Q: What surface of the target, an MmcQ/YjbR family DNA-binding protein from Bifidobacterium magnum, does this nanobody cover?

Target: MQPHFDTVSNMTTHTATRNGIIEYIGEHYSVDPEYLWKKYPDYAVFRHADNRKWFAIVMTVTAQQLHIAPDSIAGESVDIIDVKCDPDVNAALQGQPGFLPGYHMNHKNWITIMLDGRVPDEQIFELIDTSYDLTRR

Starting nanobody: EVQLVESGGGVVQPGGSLRLSCAASGSIFGNRLMAWYRQAPGKQRELVALILNQYVPVSADSVKGRFTISRVNAKDTVYLQMNSLRPEDTALYYCYMKVYVDGDTYEYWGQGTLVTVSS

This is the structural model for those sequences.
């Protein structure tokens, strides 16, 4: 279940949530998510229509799977996005809150971004846009 | 052809401030990384700060809290605000740009602007 825009949840409301990203990519690039695995039915893959390259993957994982914060509750769900990232930008972002080495992807060329509100929406969308350009050909 | 022109370098006393500018000439389309690098005599060129498009700025640890990179909307101009300057900040400061166009990457370097921090 995703957050709603109401008075109860407005402190955690942001447009770079799972559904916000699906909407953004659909509106800006005319790309719908693809769900490629029965075992991971919520892994949303976004790929170019022409060359079929992946430029974003939205996933729900546990904090334990990300190896973050030893005081995290085991099994707590964390939404993340993987995007292709310029290695210089990637290296510079590592160590900043909400940025992690690419989950199940090459760590030089891919970065993981937490979708829990700690990374500003505009940063997430700019990184998606750059991933789209890096993978277009 | 795209050219990067730096300005704003000069001589300043320790604790002072300078603002460097880098303007890109030519037509540039697409997402871009802009950055400042510096090179002091006898040292390797090092990253000072970078900004991806408008909203992803990062400063190197050695200047964090003192130097801020920024970019004016819609313009291909990047700034480096340098505060609390120290003698070790003395260097030739280079503007750098990387442009991403349809899967290709294009890199550009400026000529450099000298910053001297001295009593």
């Amino acid at each position: 279940m995703q957050p709603h825009f109401d008075t109860v949840s407005n402190m955690t409301t942001h447009t770079a949530t799972r559904n916000g990203i699906i909407e953004y990519i659909g509106e800006h690039y005319s790309v719908d998510p693809e769900y490629l695995w029965k075992k991971y039915p919520d892994y949303a893959v976004f790929r170019h229509a022409d060359n079929r390259k992946w430029f974003a993957i939205v996933m729900t994982v546990t904090a334990q799977q990300l190896h973050i914060a030893p005081d995290s509750i085991a099994g707590e769900s964390v939404d993340i996005i993987d995007v292709k990232c310029d290695p210089d930008v990637n290296a510079a972002l590592q160590g900043q809150p909400g940025f992690l080495p690419g989950y199940h992807m090459n760590h030089k060329n891919w970065i993981t971004i937490m979708l829990d509100g700690r990374v500003p929406d505009e940063q997430i969308f700019e990184l998606i846009d750059t991933s789209y350009d890096l993978t277009r050909r | 052809e795209v050219q990067l022109v730096e300005s704003g370098g000069g001589v300043v006393q320790p604790g002072g401030s300078l603002r460097l500018s880098c303007a890109a000439s030519g037509s540039i389309f697409g997402n871009r990384l802009m950055a400042w690098y510096r090179q002091a005599p006898g040292k390797q060129r090092e990253l000072v700060a970078l900004i991806l498009n408008q909203y992803v700025p990062v400063s190197a640890d050695s200047v964090k809290g003192r130097f801020t990179i920024s970019r004016v909307n819609a313009k291909d101009t990047v700034y480096l605000q340098m505060n609390s300057l120290r003698p070790e900040d003395t260097a030739l400061y280079y503007c750098y740009m990387k442009v991403y166009v349809d899967g290709d990457t294009y890199e550009y370097w400026g000529q450099g602007t000298l910053v001297t921090v001295s009593s």

A: It covers two helical stretches, where the target's Val89, Ala92, Leu93, Leu127, Thr130 and Leu134 form a largely nonpolar patch bordered by acidic residues, including Asp86, Asp88 and Glu126. Numbering is sequential along each chain, not by an antibody scheme. All structures and binding effects here are computed, not measured.

Q: What does Leu50Ile do in the binder's CDR2, where leucine rests against the target's Ala92?

A: The modelled interaction gets weaker, so the starting design remains the baseline. Ile50 touches Val89 instead; branching closer to the backbone may fit less well in these surroundings.

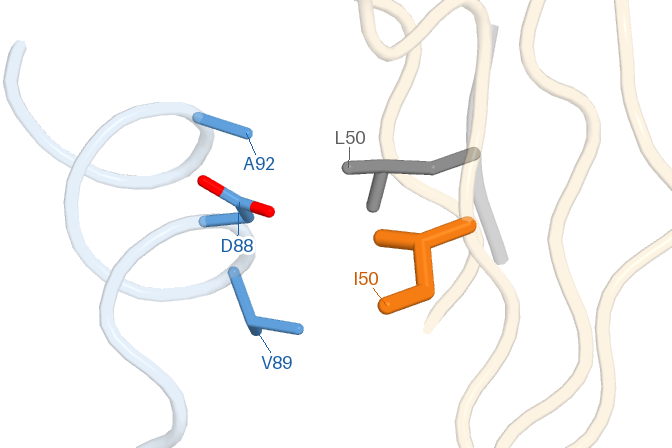
Leu50Ile near Asp88, Val89 and Ala92, with the old side chain gray, the new one orange and target residues blue. These views use one predicted model apiece and draw its polar contacts as dashes; the text counts only contacts that most of the models share.

Q: In CDR1, Asn31 hydrogen-bonds to the target's Asp133 and the backbone of Asp129. What about Asn31Leu?

A: Predicted binding is about the same, and the baseline stays. Leu31 lies against Asp129, Thr130 and Asp133, perhaps making up for the lost hydrogen bonds through packing.

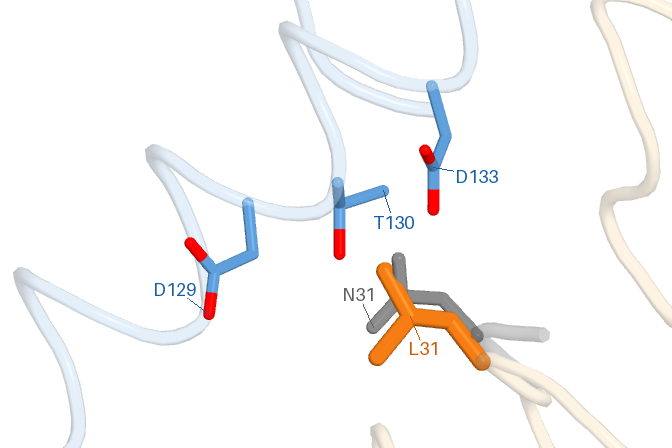
Asn31Leu beside target Asp129, Thr130 and Asp133.

Q: And Leu50Gly/Tyr55Ala/Lys98Tyr/Asp102Met? On the target, Leu50 touches Ala92, Tyr55 contacts Glu122, Gln123 and Glu126, Lys98 forms salt bridges with Asp86 and Asp88, and Asp102 grazes Asp133, Arg136 and Arg137.

A: A large predicted loss follows, with no reliable placement of the binder. Losing both salt bridges and packing is a plausible cause, though no single mutation can be blamed.

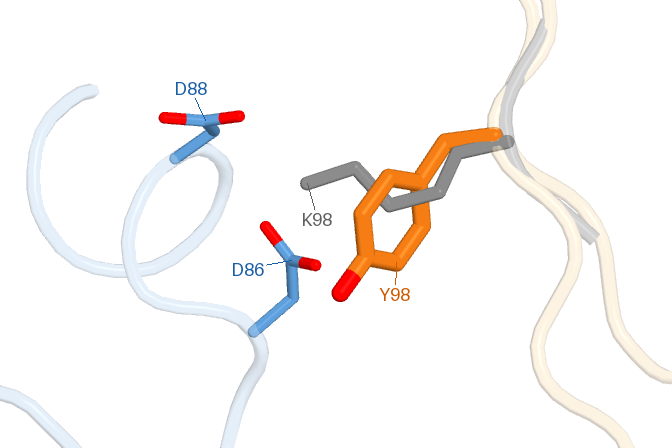
Lys98Tyr, overlaid on the baseline pose, near target Asp86 and Asp88.

Q: Asn53 sits against the target's Glu126. How does Asn53Leu fare?

A: It underperforms badly in silico. The binding geometry becomes uncertain, leaving no contacts to explain why.

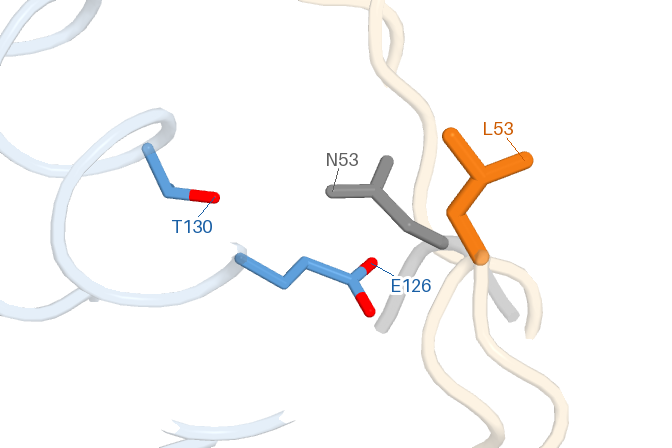
Asn53Leu beside target Glu126 and Thr130.

Q: What if Leu50Glu replaces the leucine touching the target's Ala92?

A: The design is predicted to bind far more weakly, with no dependable pose. A carboxylate probably suits neither the nonpolar patch nor the target's nearby Asp88.

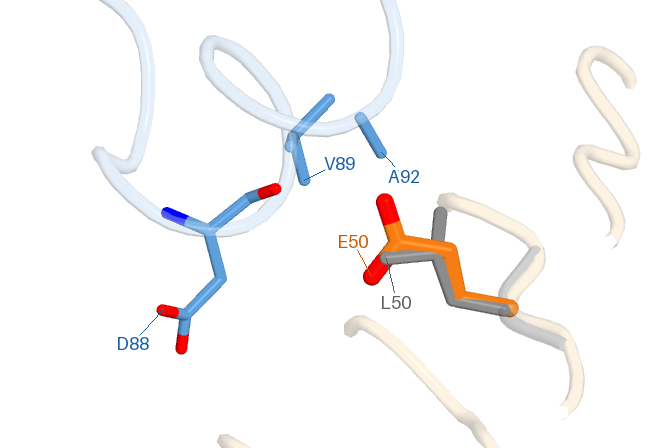
Leu50Glu, overlaid on the baseline pose, near target Asp88, Val89 and Ala92.

Q: Leu52 nestles against the target's Leu127 and Thr130. What happens with Leu52Tyr?

A: The modelled interaction gets much weaker, and no clear arrangement emerges. The larger, polar-tipped ring may not fit against this helix.

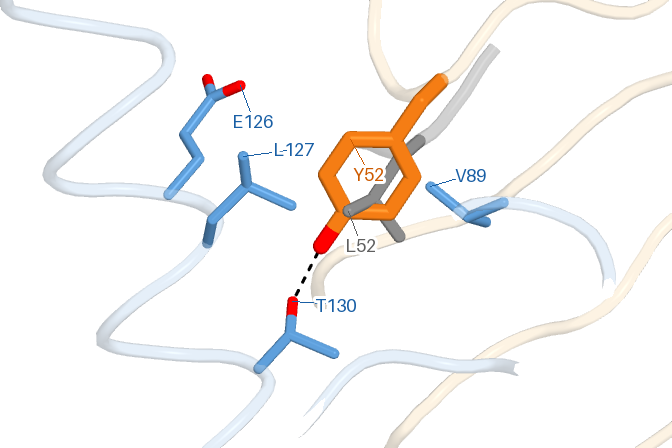
Leu52Tyr among target Val89, Glu126, Leu127 and Thr130.

Q: What about Leu50Phe/Val58Ser/Tyr100Arg/Gly103Leu? Leu50 meets the target's Ala92, and Val58 meets Ala92 and Leu93. Tyr100 hydrogen-bonds to Asp86 and touches Thr130 and Leu134, while Gly103 skims the region around Arg136.

A: This is a large predicted loss, and the binder's position is unresolved. Disturbed packing at several sites could be responsible, but the effects cannot be separated.

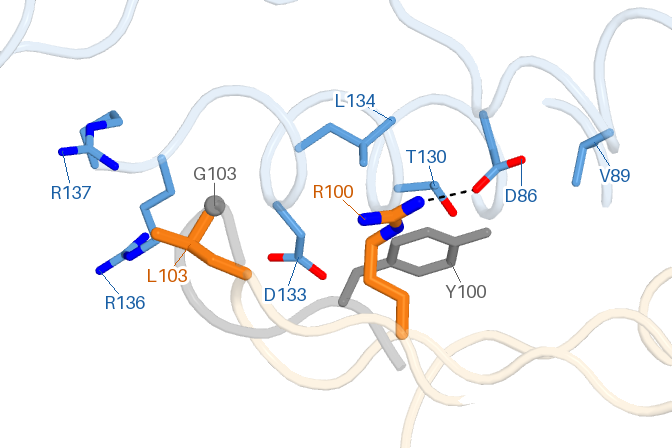
Tyr100Arg/Gly103Leu near target Asp86, Thr130, Leu134 and Arg137.

Q: Gly103, in CDR3, only brushes the target's Asp133, Leu134, Arg136 and Arg137. Does Gly103Asn matter?

A: The prediction is essentially unchanged, and the mutation is not kept. Asn103 makes only glancing contact with the target's Lys53, Leu134, Arg136 and Arg137, suggesting a peripheral position.

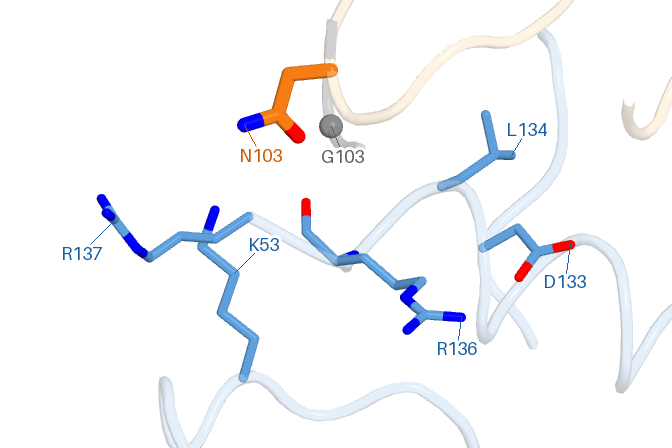
Gly103Asn near target Lys53, Leu134, Arg136 and Arg137.

Q: How about Asn31Leu/Leu50Ile/Asn53Leu/Val56Leu? Asn31 bonds to the target's Asp129 and Asp133, Leu50 touches Ala92, Asn53 touches Glu126, and Val56 meets Leu93 and Gln123.

A: This design is predicted to bind far more tightly and becomes the baseline. Leu31 now meets Thr130 and Leu134, and Ile50 meets Asp88 and Val89. Leu53 lies against Glu126 and Thr130, with a backbone hydrogen bond to Glu126, while Leu56 keeps valine's partners and also reaches Leu127. Elsewhere in the binder, Leu33 gains contact with Asp86, Leu52 loses Leu127, and Tyr100 loses Thr130.

Fuller coverage of the nonpolar patch is a likely reason. Alone, Asn31Leu is neutral and Leu50Ile and Asn53Leu are predicted losses, so context appears to matter. Val56Leu never appears alone and cannot take sole credit.

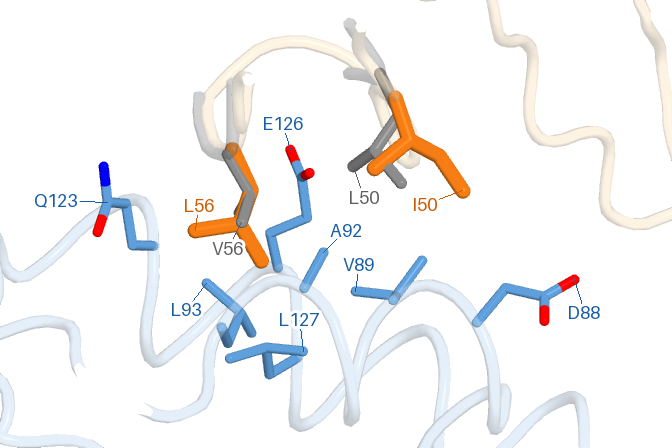
Leu50Ile/Val56Leu near target Asp88, Val89, Leu93, Gln123 and Leu127.

Q: From there, what does Ile50Tyr/Leu52Phe/Leu53Arg/Leu56Phe do? Leu52 touches the target's Thr130, and the others make the contacts just described.

A: It underperforms severely in silico, without a trustworthy pose. Three aromatic rings and an arginine may overcrowd this face of CDR2.

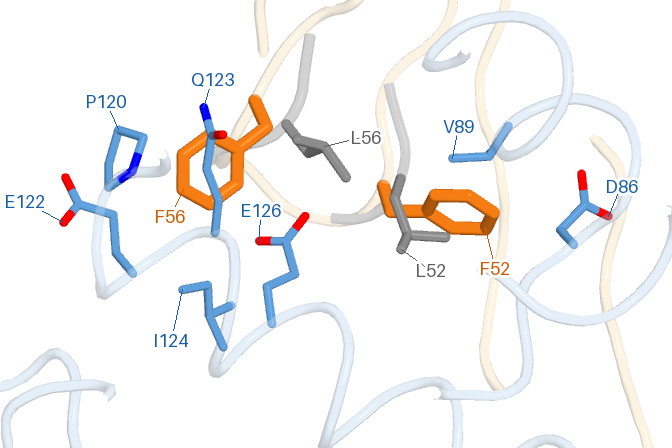
Leu52Phe/Leu56Phe, overlaid on the baseline pose, near target Val89, Gln123 and Glu126.

Q: Tyr100 hydrogen-bonds to the target's Asp86 and leans on it and Leu134. What about Tyr100His?

A: Modelled binding holds about level, so tyrosine stays. His100 retains the hydrogen bond and the Leu134 contact but not the packing against Asp86, and the binder's Asp102 gains contact with Arg137. Either polar ring seems able to serve here.

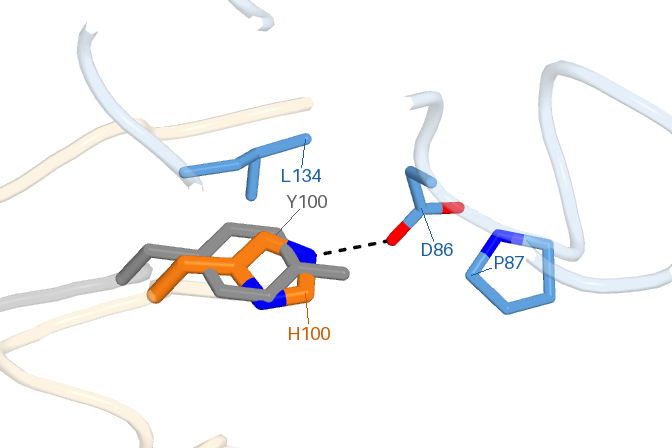
Tyr100His beside target Asp86, Pro87 and Leu134.

Q: And Leu33Val, where the CDR1 leucine touches the target's Asp86?

A: That brings a predicted gain and joins the baseline. Val33 still touches Asp86, and the binder's Leu52 picks up Val89. The smaller side chain may let its neighbors settle closer.

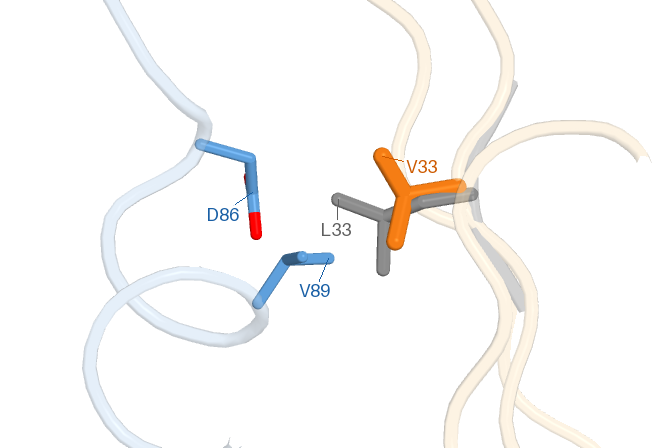
Leu33Val beside target Asp86 and Val89.

Q: Pro57, in CDR2, has no consistent contact with the target. What comes of Pro57Thr?

A: The modelled interaction gets stronger, and the mutation is carried forward. Thr57 has no lasting contact either, while the binder's Leu52 and Tyr55 lose packing against Val89 and Gln123, respectively. The contacts don't explain the gain; removing proline might relax the backbone.

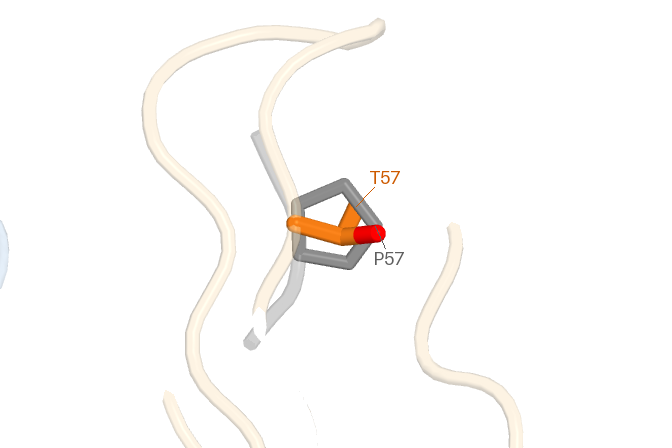
Pro57Thr, with no target residue close enough to draw.

Q: What about Leu53Tyr/Tyr55His/Val58Tyr/Tyr100Pro? Leu53 contacts the target's Glu126 and Thr130; Tyr55 contacts Glu122, Gln123 and Glu126; Val58 meets Ala92 and Leu93; and Tyr100 engages Asp86 and Leu134.

A: The design is predicted to bind much more weakly. Tyr53 adds a hydrogen bond to Asp133 and the binder's Val33 reaches Val89, but His55 loses packing against Glu126, Tyr58 loses Leu93, and Pro100 loses Asp86 altogether. Together, the losses probably outweigh the additions.

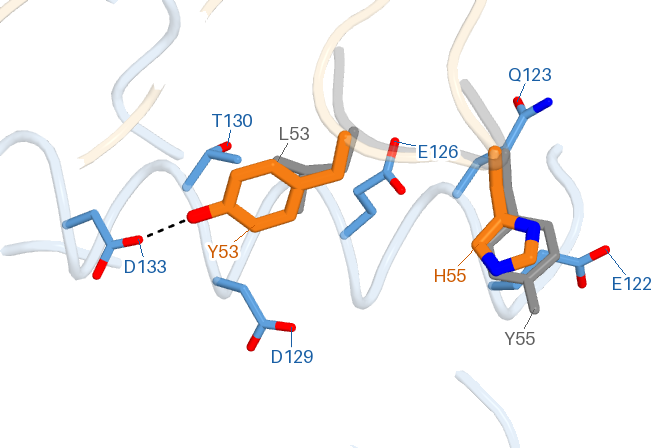
Leu53Tyr/Tyr55His near target Glu122, Glu126, Thr130 and Asp133.

Q: How does Val58Ala fare, trimming the side chain that meets the target's Ala92 and Leu93?

A: There is little predicted change, and valine stays. Ala58 keeps only Ala92, while the binder's Leu56 gains the target's Phe99, which may compensate.

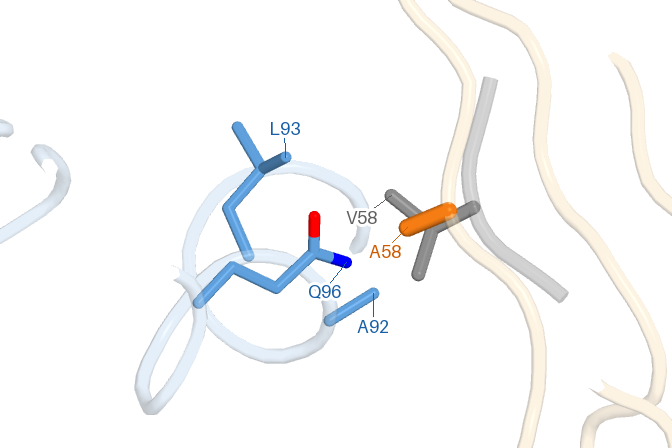
Val58Ala beside target Ala92, Leu93 and Gln96.

Q: Leu56 touches the target's Leu93, Gln123 and Leu127 and has a backbone hydrogen bond to Glu126. What does Leu56Gln do?

A: It causes a large predicted loss. Gln56 keeps those contacts, the binder's Leu52 regains Val89, and Tyr55 trades its backbone hydrogen bond to Gln123 for packing. Burying a polar amide against two leucines is the likely cost.

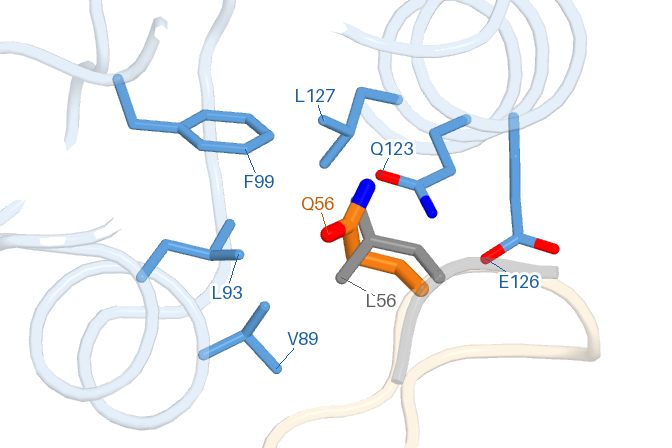
Leu56Gln among target Leu93, Gln123, Glu126 and Leu127.

Q: Which design is best overall?

A: Asn31Leu/Leu33Val/Leu50Ile/Asn53Leu/Val56Leu/Pro57Thr, which far outperforms the starting nanobody in silico and has a confidently modelled interface.

Its sequence: EVQLVESGGGVVQPGGSLRLSCAASGSIFGLRVMAWYRQAPGKQRELVAIILLQYLTVSADSVKGRFTISRVNAKDTVYLQMNSLRPEDTALYYCYMKVYVDGDTYEYWGQGTLVTVSS

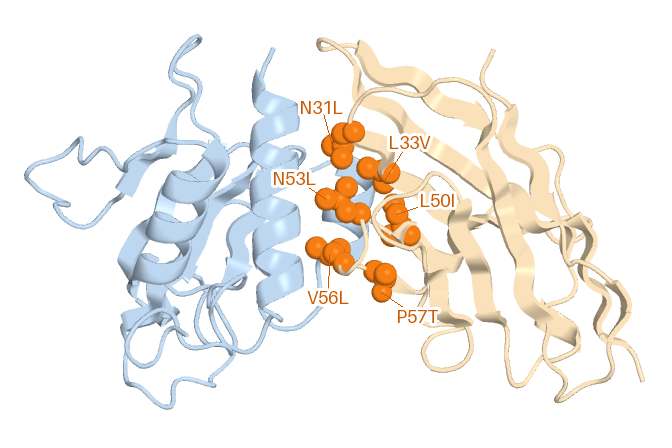
The final complex, with the target pale blue, the binder pale orange and the mutated side chains as orange spheres.

Q: What does this target want from a binder?

A: The predictions favor aliphatic side chains over the nonpolar patch, most clearly leucine at binder positions 52 and 56. Leu31, Ile50 and Leu53 are favored as part of a set with Leu56, not singly. Valine at 33 and threonine at 57 each add a predicted gain.

At the acidic rim, the favored design keeps CDR2 backbone hydrogen bonds to the target's Glu126, Tyr55 against Glu122, and Lys98 paired with Asp86 and Asp88, though no single mutation isolates their worth. Position 100 accepts either tyrosine or histidine as a hydrogen-bonding ring, 58 tolerates alanine, and 103 tolerates asparagine.

The predictions disfavor an acid at 50, tyrosine at 52, a polar amide at 56, and several bulky replacements across CDR2 at once.